Variants of a nanobody designed against an actinomycete anti-sigma factor

The target was an anti-sigma factor from Actinomycetota.

Target sequence: MSEPVTLRFPAHASNVALARTTAATLAARLDFTIDQVEDARLAIDEAVSHLITGGDELITCSFTLSDTELRMVVTSTAEHAALPDPEGFGWIVMRALVDDVRAEDIDGLVTLTLLMRGLEPAGA

Starting nanobody (VHH), numbered sequentially along the chain: QLQLVESGGGLVQAGGSLRLSCTASGSRSLYGWFRQGPGKEREFVAYIDLIEPETYYADSVKGRFTISRDNAKNTLYLQMNSLKSEDTAVYYCAAYNKYGGGEDVWGKGTRVTVSS

Folding the sequences together gives this model.
């Protein structure tokens, strides 16, 4: 439906705040609760942090808003990055904060997809 | 080598309070409390980010639990109020460097039992 908001930046720790601020702003535009806005900020932080290298790699974050859904897709140009450990700290946190999280290796590149939905009306 | 030691667990009646402590032998940029109830997977409880100083809580504990840290003692705390039977679990302290620099470190856990 809507065009994605896209950020691209070097895979350096100093750039993670851009993704956090963008996620919070977009979640607020979807009338997410204060808690959901905070969850979105933390979830994107964890996803981007997984892909930080400190090298020449670029991280791309794509944010798609539709009705009451925020989709955040994070990938990097780094080849052979590890998929998140399903028993690791970051993965457990992401799973707790969003409605769906997926990690995939697509052509040697790790892609993390995070999905958040707004609250359903009572009785839905 | 970073080591985490939890303490403060015990038996408490529903509605009661406990404070858990986690003493770290070194530093990481992120600290959290996790728990594993009988027959359940390990779940997130609370998280404190020391780089972007913020705290986060699982929905099930918001308003009842508070995470904090005493920098002088290198000790992480979890204040648990208004305890419920579903809070019964082994509670684990965990530490992580947000941007790499080592593996996740987990404590051995401290047991909390909430009786009705």
């Amino acid at each position: 439906m809507s065009e994605p908001v896209t950020l691209r930046f070097p895979a350096h720790a100093s750039n993670v705040a851009l993704a956090r601020t963008t996620a919070a702003t977009l979640a607020a535009r979807l009338d997410f609760t204060i808690d959901q806005v905070e969850d979105a900020r933390l979830a994107i932080d964890e996803a981007v942090s997984h892909l930080i290298t400190g090298g020449d790699e670029l991280i791309t974050c794509s944010f798609t808003l539709s009705d009451t859904e925020l989709r955040m897709v994070v990938t990097s140009t780094a080849e052979h990055a590890a998929l998140p450990d399903p028993e690791g700290f970051g993965w457990i946190v992401m799973r707790a904060l969003v409605d769906d999280v997926r990690a995939e290796d697509i052509d040697g590149l790790v892609t993390l997809t995070l999905l958040m939905r707004g609250l359903e009306p009572a009785g839905a | 080598q970073l080591q985490l030691v939890e303490s403060g667990g015990g038996l408490v009646q529903a509605g009661g309070s406990l404070r858990l402590s986690c003493t770290a032998s070194g530093s990481r940029s992120l600290y959290g409390w996790f728990r594993q109830g009988p027959g359940k997977e390990r779940e997130f409880v609370a998280y404190i980010d020391l780089i972007e100083p913020e705290t986060y809580y699982a929905d099930s504990v918001k308003g009842r639990f508070t995470i904090s840290r005493d920098n002088a003692k290198n000790t992480l705390y979890l204040q648990m109020n208004s305890l419920k039977s579903e809070d019964t679990a082994v509670y684990y302290c965990a530490a992580y460097n947000k941007y790499g620099g080592g593996e996740d470190v987990w404590g051995k856990g401290t047991r909390v039992t909430v009786s009705s």

Every statement about binding is a prediction drawn from a modelled interface, with structures and outcomes alike computed rather than measured.

The first mutant carried Y56I, at a binder tyrosine that lay against target L42. Relative to the running best, at this point the starting design, predicted binding was essentially unchanged, and the edit was not kept. I56 still met L42, although binder Y47 lost its own contact with that leucine. An aliphatic side chain apparently served about as well here as a ring.

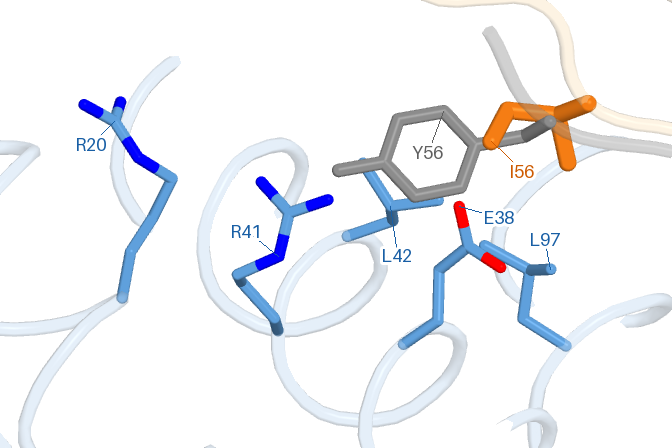
Y56I is shown with target R20, E38, R41, L42 and L97, with the old side chain in gray, the new one in orange and target residues in blue. Here and below, any dashes link polar atoms that lie close in one sampled model; some don't hold up in repeat predictions, and the text doesn't count them.

G32V and Y96M were made together; binder G32 had only grazed target F89, whereas Y96 had rested against it. The pair seemed to hurt predicted binding and was discarded. The mutant could not be placed reliably on the target, and the loss could not be assigned to either edit alone.

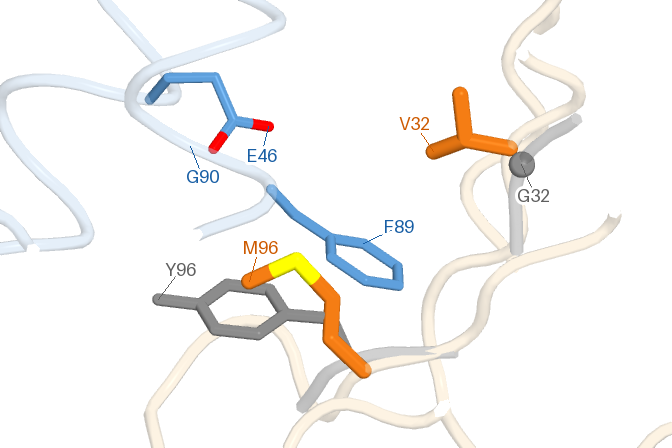
Y96M and G32V are shown with target E46, F89 and G90.

E52H replaced a binder glutamate in marginal contact with target R20. So edited, the binder was expected to bind about as strongly as the running best, which was retained. H52 likewise only brushed R20, suggesting that the original charge had contributed little in this pose.

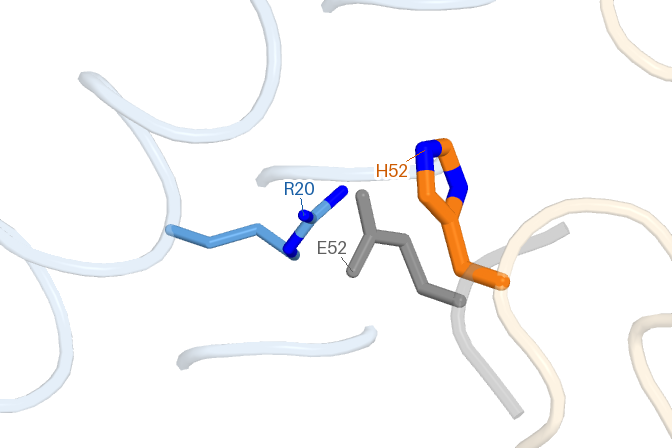
E52H is shown beside target R20.

E54D shortened a binder side chain that formed a salt bridge with target R41. The edit did not appreciably alter the modelled association and was not adopted. Aspartate, one methylene shorter, scarcely reached R41, so the bridge appeared dispensable in this background.

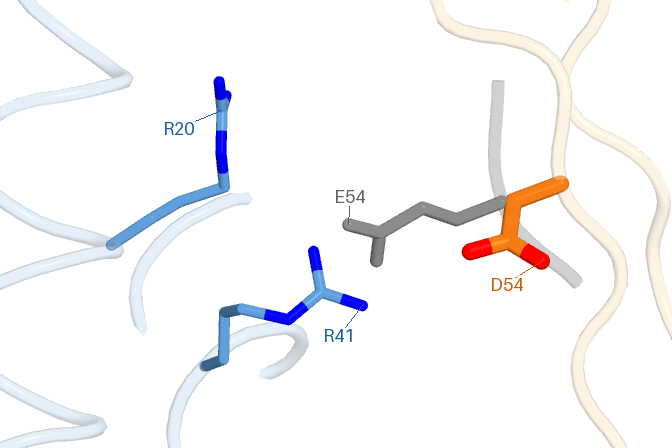
E54D is shown with target R20 and R41.

E52D shortened the binder glutamate at the fringe of target R20. The binder bearing it was predicted to engage the target about as tightly as the running best, and E52 stayed. D52 formed a salt bridge with R20, and binder Y56 gained a hydrogen bond to target R41. However, D52 also lay near target D45, where repulsion may have offset these gains.

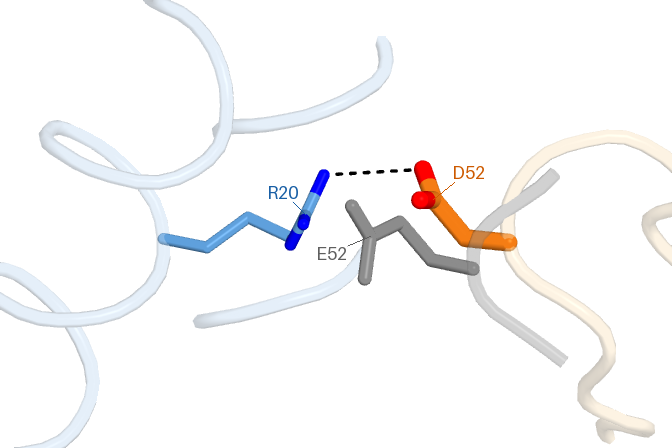
E52D is shown beside target R20.

A94I enlarged a binder alanine that sat against target F89. This variant was expected to bind less tightly than the running best and was set aside. No dependable bound arrangement emerged, possibly because the branched isoleucine took up room needed by the F89 ring.

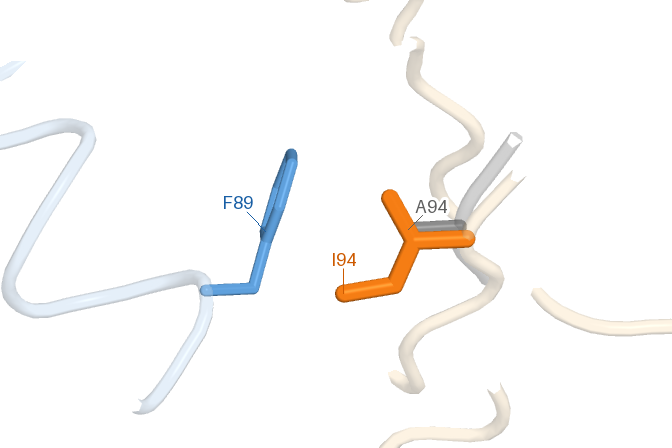
A94I is shown beside target F89.

A95I altered the neighboring binder alanine, which had only a glancing contact with target F89. Relative to the running best, computed binding deteriorated, so A95 was retained. The mutant's placement was uncertain, and the contacts did not explain the loss.

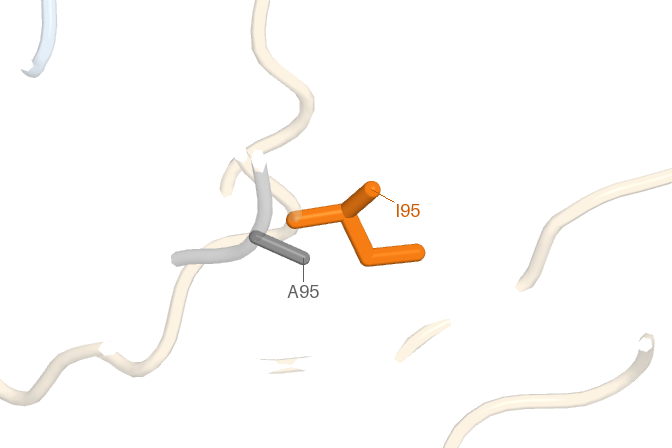
A95I is shown alone, with no target residue close enough to be drawn.

D49Y put an aromatic ring in place of a binder aspartate that had no consistent target contact. It appeared to hurt predicted binding and was dropped. The complex was too poorly defined to show why, although added bulk near the interface was one possibility.

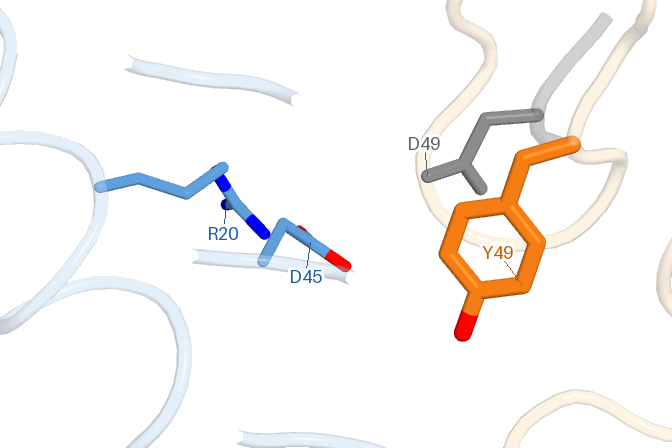
D49Y is shown with target R20 and D45.

D49E lengthened the same aspartate and was combined with K98Y, at a binder lysine that formed a salt bridge with target D45 while lying near the like-charged target R20. With both edits, the binder was predicted to bind far less strongly, and neither was kept. No reliable pose was obtained. Removing the charge that paired with D45 was a plausible cause, but its effect could not be separated from that of D49E.

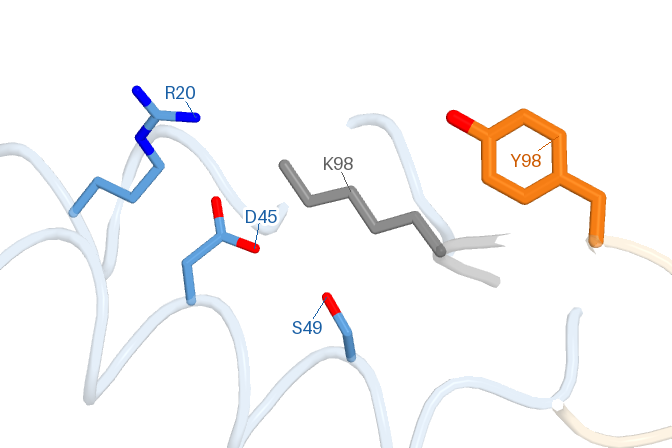
K98Y is shown with target R20, D45 and S49, with the mutant laid onto the earlier design's pose.

Y96F removed the hydroxyl from a binder tyrosine that rested against target F89. Relative to the running best, it weakened the modelled association and was rejected. The new contacts could not be established. Because the ring was preserved, the result suggested that a polar group mattered at this position, which lay near target E46.

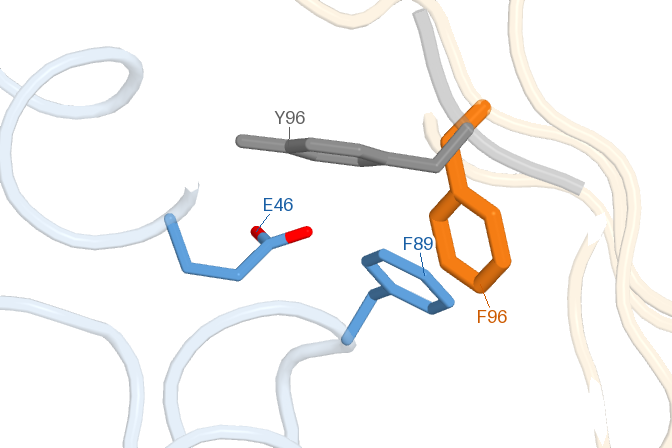
Y96F is shown with target E46 and F89.

Y47K replaced a binder tyrosine that lay across target L42 and F89. The binder bearing it was predicted to engage the target more tightly and became the running best. K47 kept both contacts and added a salt bridge with target E46, while binder K98 settled against target S49. Lysine probably suited this spot because its methylenes could cover nonpolar surface while its amine reached the adjacent carboxylate.

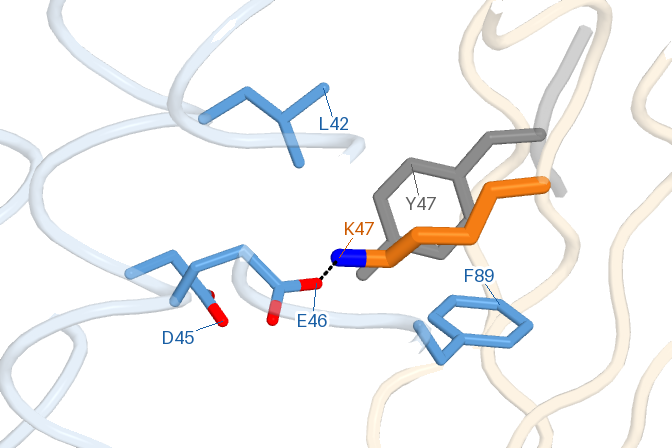
Y47K is shown with target L42, D45, E46 and F89.

In the K47 background, Y96H exchanged the binder tyrosine beside target F89 for a smaller ring. This variant was expected to bind more tightly than the running best and was carried forward. H96 maintained the packing against F89, and a close approach between binder D49 and the like-charged target D45 disappeared. The compact, polar imidazole may have let the surfaces fit together with less repulsion.

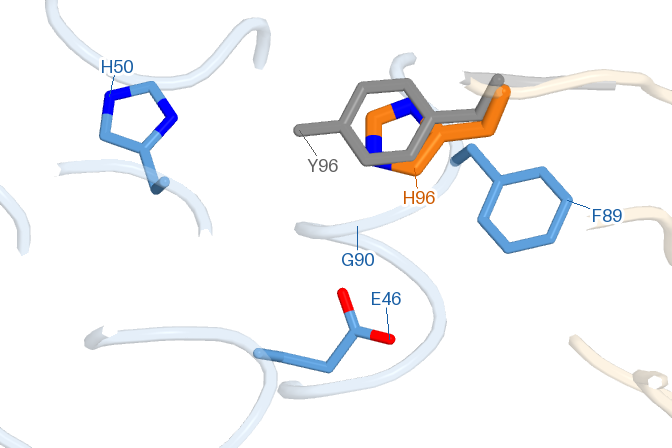
Y96H is shown with target E46, H50, F89 and G90.

K98H changed the binder lysine that paired with target D45, leaned on S49 and lay near R20. Relative to the running best, predicted binding deteriorated, and K98 was retained. H98 formed hydrogen bonds to D45 and S49, but the salt bridge was gone. Histidine is mostly uncharged at neutral pH, and its hydrogen bonds apparently did not make up for the ion pair.

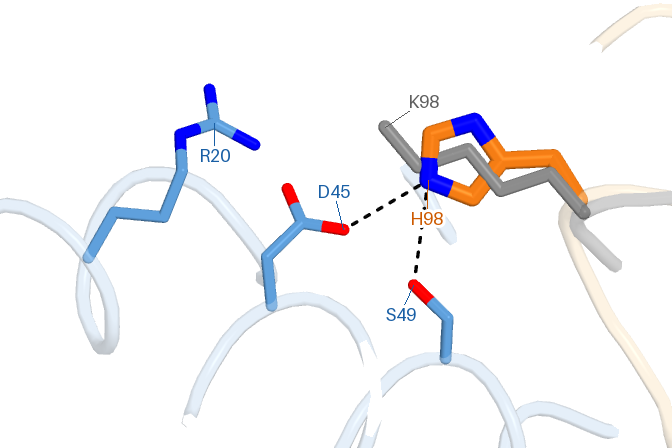
K98H is shown with target R20, D45 and S49.

H96F and D104Y altered binder residues that both contacted target F89, with D104 also hydrogen-bonding to its backbone. Together they seemed to hurt predicted binding severely and were discarded. The mutant had no well-defined position on the target. Loss of the backbone bond, loss of polarity at 96 or crowding by the new tyrosine could each have contributed.

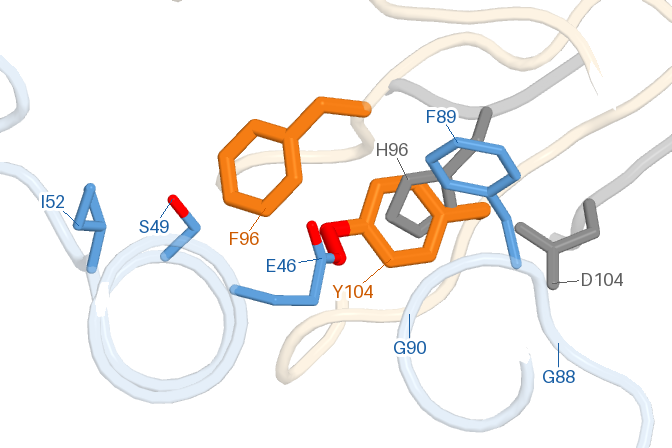
D104Y and H96F are shown with target E46, S49, I52, G88, F89 and G90.

L30Y was combined with the reversion K47Y; binder L30 and K47 had both touched target F89, and K47 had formed the salt bridge with target E46. So edited, the binder was predicted to bind more strongly and became the running best. Y30 made no persistent target contact, whereas Y47 covered target L42 and F89 and hydrogen-bonded to E46. Binder H96 also gained a hydrogen bond to E46, and binder Y56 and K62 came to rest against target E38 and D35, respectively. Binder E52, D59 and K98 no longer lay near the like charges of target D45, D35 and R20, respectively. These scattered changes suggested a resettling of the whole interface, for which neither edit could be credited alone.

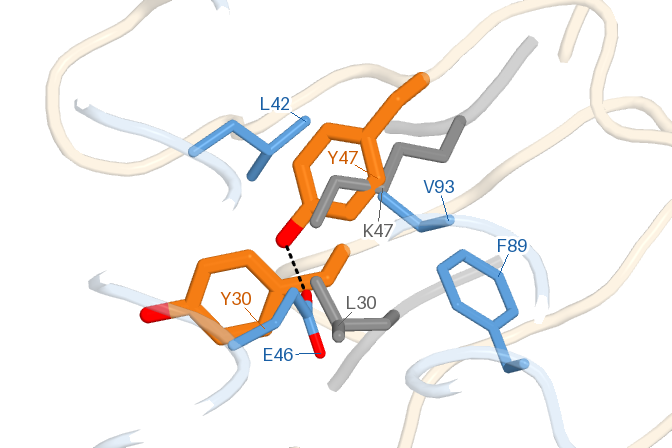
K47Y and L30Y are shown with target L42, E46, F89 and V93.

H96F was then made on its own, at the binder histidine that lay against target E46 and F89 and hydrogen-bonded to E46. Relative to the running best, it greatly weakened the modelled association and was not kept. F96 still met F89 but lost the contacts with E46. Binder K98 also lost a salt bridge to E46 and again approached target R20. As with Y96F, a wholly nonpolar ring seemed a poor neighbor for this glutamate.

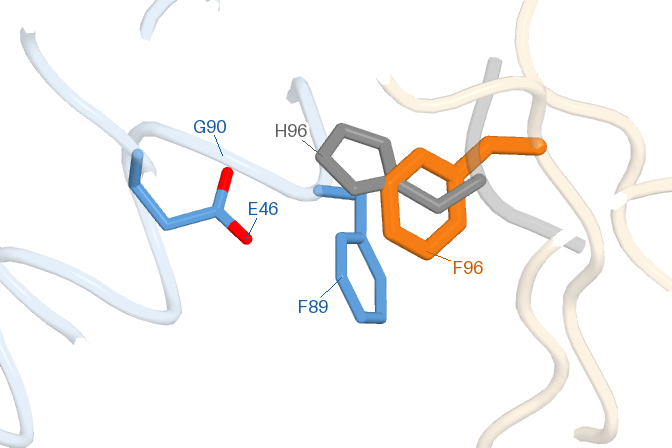
H96F is shown with target E46, F89 and G90.

The best design overall carried L30Y and Y96H, with position 47 returned to tyrosine. It was predicted to bind far better than the starting design, and its interface was modelled with confidence.

Final sequence: QLQLVESGGGLVQAGGSLRLSCTASGSRSYYGWFRQGPGKEREFVAYIDLIEPETYYADSVKGRFTISRDNAKNTLYLQMNSLKSEDTAVYYCAAHNKYGGGEDVWGKGTRVTVSS

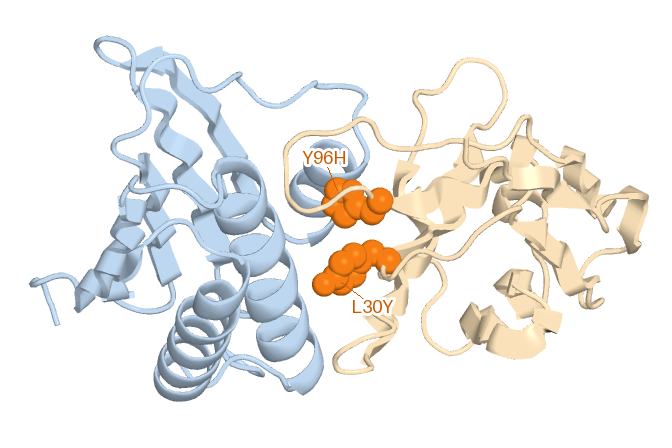
The whole final complex is shown with the target in pale blue, the binder in pale orange and the side chains that differ from the start as orange spheres.

Taken together, the predictions favored a binder that enclosed target F89 while offering polar partners to the nearby acids E46 and D45. Binder F34, Y47, A94, H96, D104 and W106 surrounded F89, with D104 bonding to its backbone. Position 94 favored a small side chain, position 96 a polar ring, preferably histidine, and position 98 a positively charged lysine. Position 47 accommodated lysine or tyrosine, depending on the background, each combining nonpolar packing with a polar link to E46.

Further nonpolar contacts came from binder F34 against target I92 and V93, F44 against V93 and A96, and Y99 against A13, V16 and I52, although these positions were never varied. Binder positions 52, 54 and 56 tolerated the edits tried, and making or breaking salt bridges there with target R20 or R41 barely changed predicted binding. The predictions argued against added bulk at binder positions 49, 94 and 95, against giving up the charge at 98, and most consistently against phenylalanine at 96.